Mutating a minibinder against a putative Bacillaceae endonuclease

The binder covers a surface of the target made of helices, a short strand and neighboring loops. The surface is rich in lysine and arginine, with methionines and tyrosines among the charges.

Target sequence: MKDAKHYVYMLQCGDGTFYIGYTPDIERRLTMHEKGKGAKYTRGRGPFRLVYKKAFSTKKEAMQAEYMMKKMGRKEKKALVDGNI

Starting binder, 92 residues: SRRLRATEDELEELYGVAGGTNEEALRLPESAQQRILRLRIEAADAVDQRDERAFERVLREFRRMRRSPAARRYAREGEELLERIRRRAAAQ

On one side, the binder's first helix lies against target Arg28, Arg29 and Met32. On the other, its third helix follows the target helix running from Lys59 to Lys71. Nothing here was measured: all structures and binding effects are computational predictions. Each trial makes one mutation in the baseline, the best design up to that point.

1. Problem: Binder Asp45, in the third helix, forms a salt bridge with target Lys59. Would changing aspartate 45 to lysine hurt how the binder sticks? Solution: Yes, it is predicted to hurt, and the starting design remains the baseline. The new lysine still lies against Lys59, but the salt bridge is gone. The likely cost comes from setting two positive charges side by side.

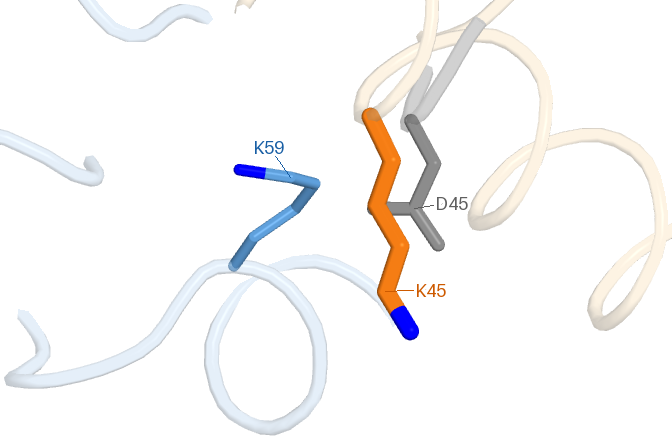
Aspartate 45 to lysine beside target Lys59, with the old side chain gray, the new one orange and target residues blue. Each close-up shows one of several predicted models, with close polar atoms joined by dashes; the discussion ignores those that don't recur across predictions.

2. Problem: Binder Gln33, also in the third helix, rests on target Tyr67 and hydrogen-bonds to it. Could changing glutamine 33 to aspartate cost the binder some grip? Solution: Yes, the predicted grip loosens sharply, and the mutation is dropped. No reliable bound structure emerges, so the new contacts are unknown. Aspartate may be too short to lie along the ring, and it is less favorable in a helix.

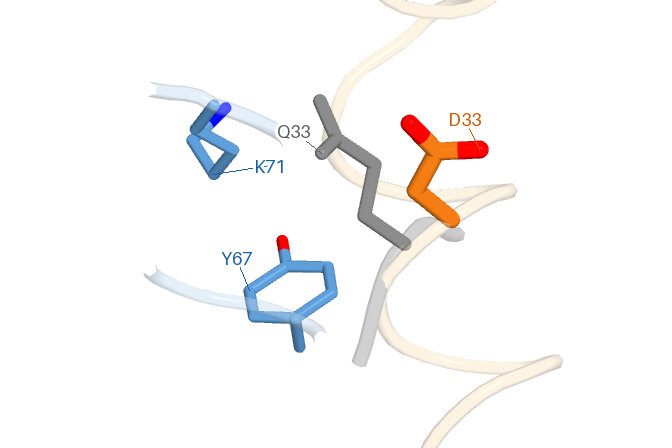
Glutamine 33 to aspartate, with target Tyr67 and Lys71.

3. Problem: Binder Glu12, in the first helix, touches target Arg28 and Met32, hydrogen-bonds to Thr23 and makes a backbone hydrogen bond with Arg29. What does changing glutamate 12 to aspartate do to affinity? Solution: It raises predicted affinity, and this design becomes the baseline. Asp12 gives up the Thr23 bond, keeps the other contacts, and adds packing and a salt bridge with Arg29. The shorter side chain probably places its negative charge better for that arginine.

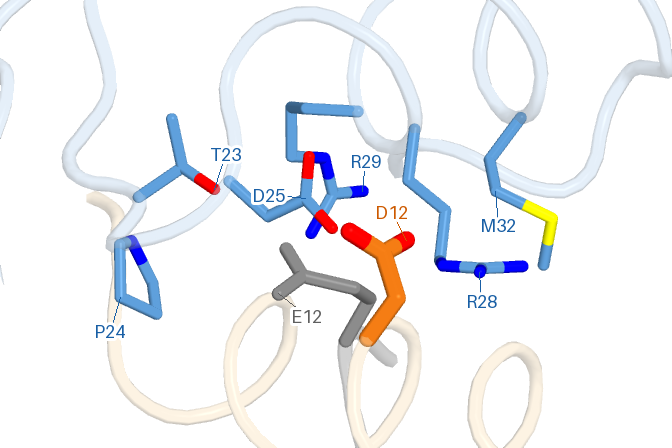
Glutamate 12 to aspartate, with target Thr23, Pro24, Asp25, Arg28, Arg29 and Met32.

4. Problem: Binder Leu37, in the third helix, sits against target Met63, Gln64 and Tyr67. Suppose leucine 37 were changed to alanine. Would this be a poorer binder? Solution: Yes, a much poorer one by prediction, so leucine stays. Ala37 reaches only Tyr67, and the binder shifts. Its Tyr15 gains contact with target Tyr22, but its Gly19 and Thr21 lose hydrogen bonds to target Tyr22 and Glu66, respectively. Leucine's nonpolar bulk appears to seat the whole binder.

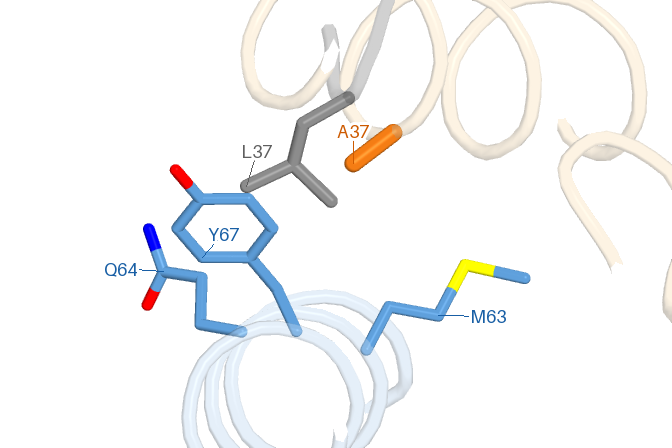
Leucine 37 to alanine, with target Met63, Gln64 and Tyr67.

5. Problem: Binder Gly20, in the loop after the first helix, only grazes target Tyr19, Ile20, Glu66 and Lys70. What is the call on glycine 20 to glutamine: keep, cut or indifferent? Solution: Keep; predicted binding improves, and the baseline now carries both Asp12 and Gln20. The glutamine settles against target Tyr19. It probably helps by covering aromatic surface that glycine, with no side chain, leaves unused.

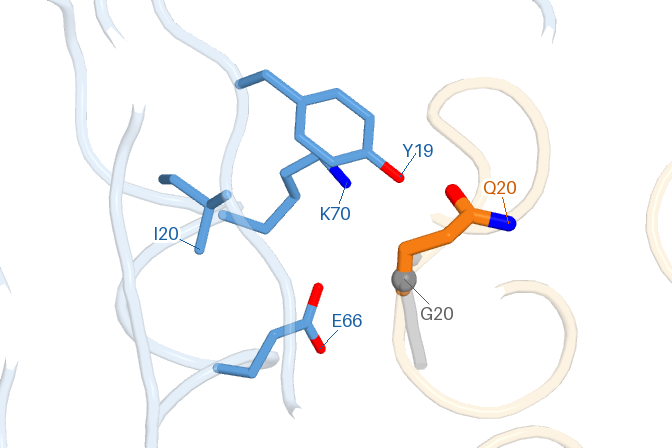
Glycine 20 to glutamine, with target Tyr19, Ile20, Glu66 and Lys70.

6. Problem: Binder Tyr15, in the first helix, leans on target Pro24. Is binding gained or reduced on changing tyrosine 15 to phenylalanine? Solution: Predicted binding is greatly reduced, and tyrosine is retained. Phe15 still leans on Pro24, so the contacts do not explain the loss. The missing hydroxyl is the only chemical difference, which suggests that it matters, though no partner for it is evident.

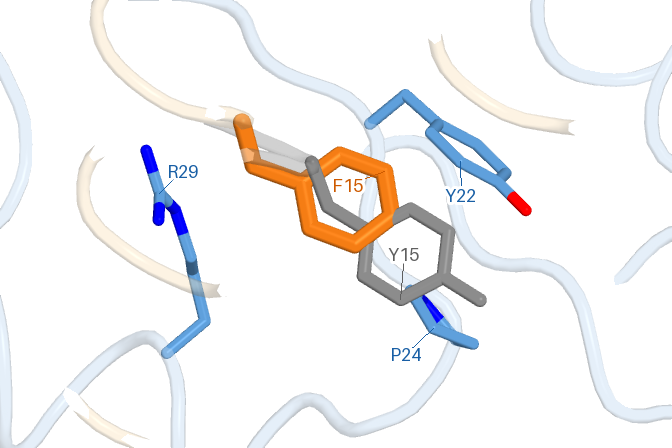
Tyrosine 15 to phenylalanine, with target Tyr22, Pro24 and Arg29.

7. Problem: Binder Glu8, in the first helix, lies against target Arg28. Would changing glutamate 8 to glycine hurt binding? Solution: No, the prediction shows no real effect, and the baseline stands. Gly8 scarcely reaches Arg28. That contact seems dispensable, perhaps because binder Asp9 and Asp12 also engage the same arginine.

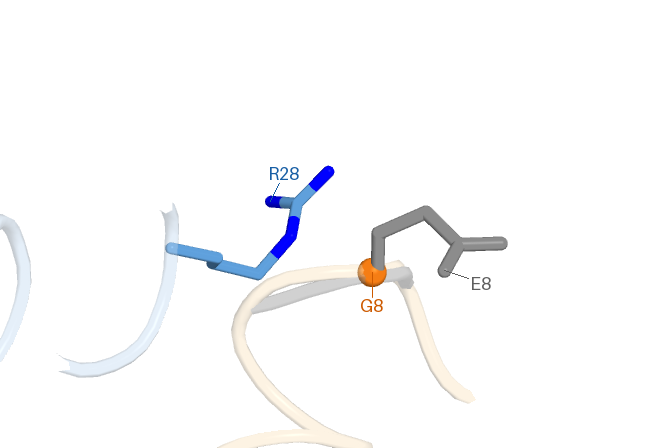
Glutamate 8 to glycine, with target Arg28.

8. Problem: Binder Asp12 touches target Arg28, Arg29 and Met32 and forms a salt bridge with Arg29. Could changing aspartate 12 to arginine cost some grip? Solution: Yes, the modelled grip loosens greatly, so aspartate stays. Arg12 loses Arg29 and Met32 and brings its positive charge close to Arg28. Binder Glu8 also loses Arg28, and a new hydrogen bond from binder Gln20 to target Tyr19 does not compensate. Both acids tried here do better, which points to charge repulsion.

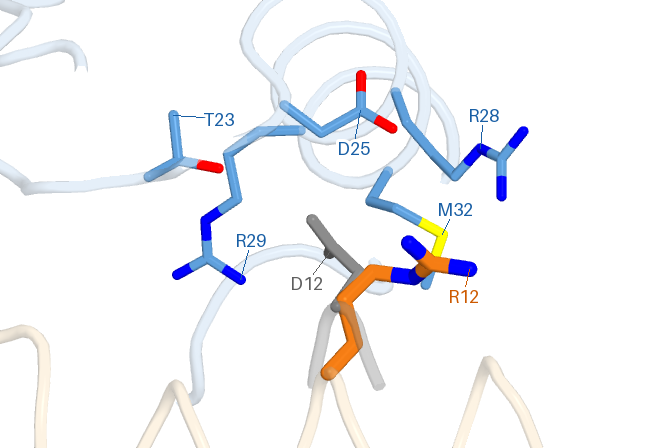
Aspartate 12 to arginine, with target Thr23, Asp25, Arg28, Arg29 and Met32.

9. Problem: Binder Gly16, in the first helix, just brushes target Arg29. What does changing glycine 16 to leucine do to affinity? Solution: It reduces predicted affinity and is not carried forward. Leu16 reaches target Arg29, Gly38 and Ala39, and binder Gln20 gains a hydrogen bond to target Tyr19, but binder Asp12 loses contact with Met32. The added bulk may nudge the helix out of its preferred position, so more contacts need not mean a better fit.

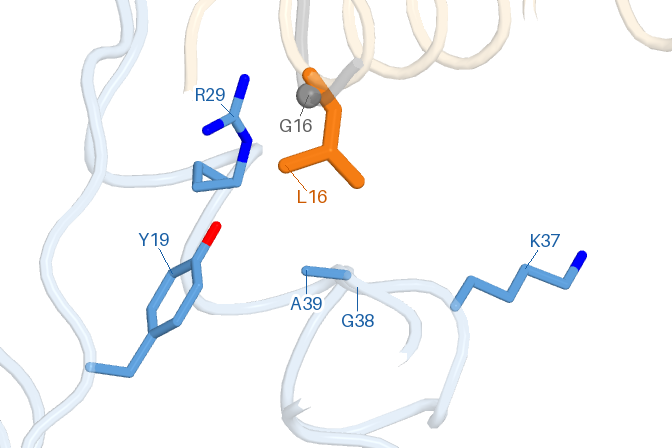
Glycine 16 to leucine, with target Tyr19, Arg29, Lys37, Gly38 and Ala39.

10. Problem: Binder Gly19, at the end of the first helix, hydrogen-bonds to target Tyr22, backbone to backbone. Suppose glycine 19 were changed to proline. Would this be a poorer binder? Solution: Yes, it is predicted to be far poorer, and glycine remains. Pro19 makes no lasting contact, and binder Thr21 loses its hydrogen bonds to target Glu66 and Lys70. Binder Tyr15 picks up target Tyr22, while binder Arg40 ends up near the like-charged Lys70. Proline is rigid and lacks a backbone NH, so it probably distorts this turn.

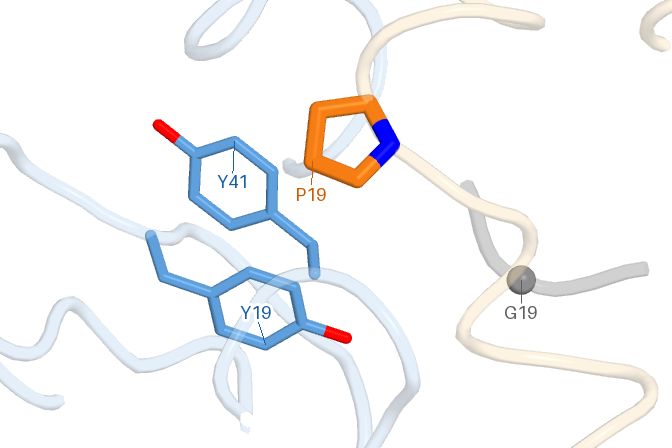
Glycine 19 to proline, with target Tyr19 and Tyr41 and the old binder laid onto the new pose.

11. Problem: Binder Ala44, in the third helix, fits against target Lys59 and Met63. Keep, cut or indifferent on alanine 44 to tryptophan? Solution: Cut; computed binding worsens greatly. Trp44 keeps both contacts and adds target Tyr22, but the binder moves. Its Val17 finds target Tyr41 and its Arg40 approaches the positive Lys70, while its Glu8 and Asp12 lose Arg28 and its Asp9 loses a salt bridge with Lys35. The ring seems too large for the space, levering the first helix away.

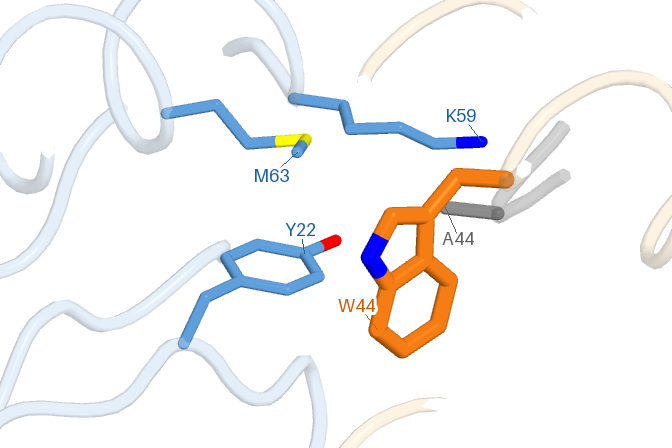
Alanine 44 to tryptophan, with target Tyr22, Lys59 and Met63.

12. Problem: Binder Glu23, in the second helix, rests against target Lys70. Is binding gained or reduced on changing glutamate 23 to lysine? Solution: Neither; predicted binding is about the same, and the baseline is kept. Lys23 hardly meets Lys70, and elsewhere binder Glu80 forms a salt bridge with target Lys40. The negative charge at position 23 appears inessential, although that distant bridge could mask a loss.

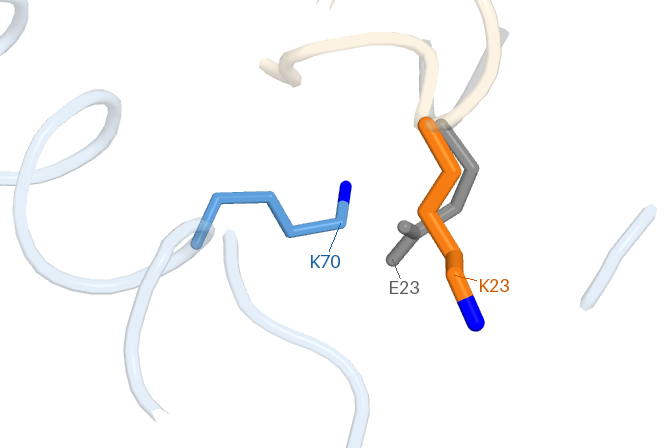
Glutamate 23 to lysine, with target Lys70.

13. Problem: Binder Gln33 lies on target Tyr67 and hydrogen-bonds to it. Would changing glutamine 33 to lysine hurt how the binder sticks? Solution: No, little effect is predicted, and glutamine stays in the baseline. Lys33 still lies on the ring, without the hydrogen bond. Binder Leu26 loses contact with Tyr67, and binder Glu30 loses its salt bridge with target Lys71. Since lysine is tolerated and aspartate is not, reaching the ring probably matters more than bonding to it.

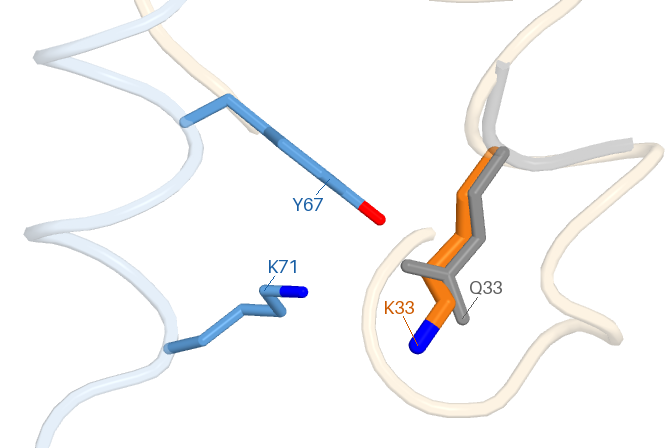
Glutamine 33 to lysine, with target Tyr67 and Lys71.

14. Problem: Binder Arg40, in the third helix, lies along target Met63 and forms a salt bridge with Glu66. Could changing arginine 40 to phenylalanine cost some grip? Solution: Yes, the expected grip is much looser, and the mutation is discarded. Phe40 only skims Met63 and cannot pair with Glu66. Binder Gly19 and Thr21 also lose their hydrogen bonds to target Tyr22 and Glu66. Arginine likely supports this network by reaching an acid on an otherwise largely positive surface.

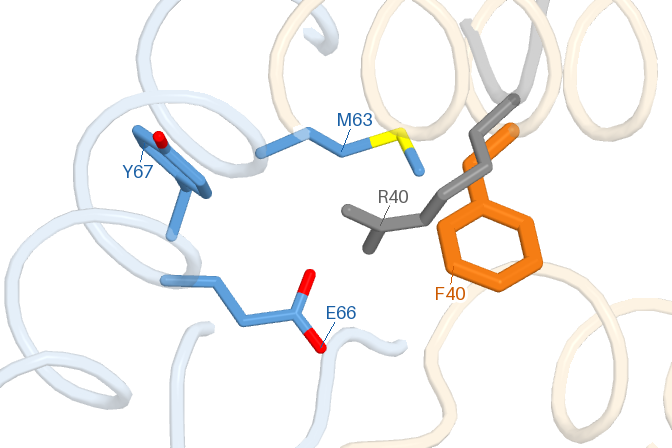
Arginine 40 to phenylalanine, with target Met63, Glu66 and Tyr67.

15. Problem: Binder Asp45 pairs with target Lys59 in a salt bridge. What does changing aspartate 45 to glutamine do to affinity? Solution: It leaves predicted affinity essentially alone, so the baseline holds. Gln45 touches Lys59 without a salt bridge, which may be expendable because binder Asp48 also pairs with that lysine. This suggests that the lysine in trial 1 suffers from its positive charge more than from the missing bridge.

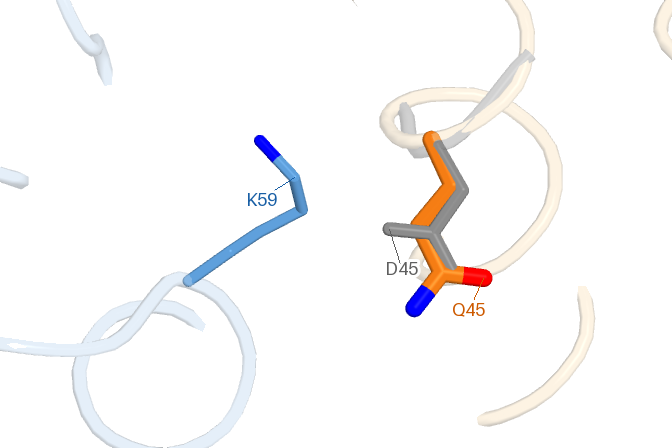
Aspartate 45 to glutamine, with target Lys59.

16. Problem: Binder Glu23 contacts target Lys70 from the second helix. Suppose glutamate 23 were changed to glycine. Would this be a poorer binder? Solution: Yes, a far poorer one in the prediction, and glutamate is retained. No dependable bound arrangement is found, so contacts cannot explain the result. Because lysine is tolerated here with hardly any target contact, the likelier cause is that flexible glycine unsettles the short helix and the loop before it.

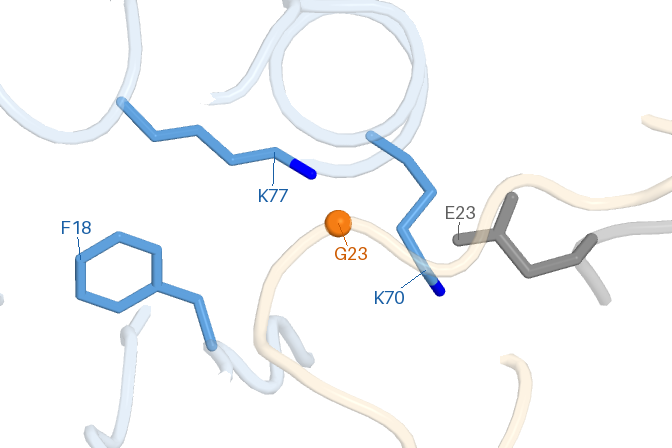
Glutamate 23 to glycine, with target Phe18, Lys70 and Lys77 and the variant laid onto the earlier design's pose.

The best design overall comes from trial 5 and carries two mutations, glutamate 12 to aspartate and glycine 20 to glutamine. It is predicted to bind far better than the starting design, and its interface is modelled with confidence.

Final binder: SRRLRATEDELDELYGVAGQTNEEALRLPESAQQRILRLRIEAADAVDQRDERAFERVLREFRRMRRSPAARRYAREGEELLERIRRRAAAQ

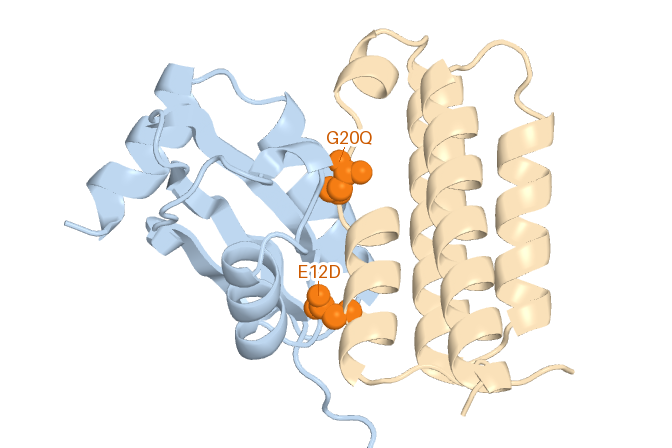
The whole final complex, with the target pale blue, the binder pale orange and the side chains that differ from the start as orange spheres.

Near target Arg28 and Arg29, the predictions favor a short acid at binder position 12, with tyrosine at 15 against target Pro24. Along the target's strand, they favor glycine at 19 for the backbone bond to Tyr22 and glutamine at 20 to cover Tyr19. Binder Thr21 is not mutated, but its hydrogen bonds to target Glu66 vanish in several of the poorest variants.

Against the target helix bearing Met63 and Tyr67, the predictions favor leucine's nonpolar bulk at binder position 37, arginine at 40 to pair with Glu66, a small residue at 44, and a long side chain such as glutamine or lysine at 33. There is more freedom at 8, which tolerates glycine, at 23, which accepts glutamate or lysine, and at 45, which accepts aspartate or glutamine.

The changes predicted to weaken binding, and so to be avoided, are positive charge at 12 or 45, bulk at 16 or 44, proline at 19, glycine at 23, aspartate at 33, alanine at 37, and phenylalanine at 15 or 40.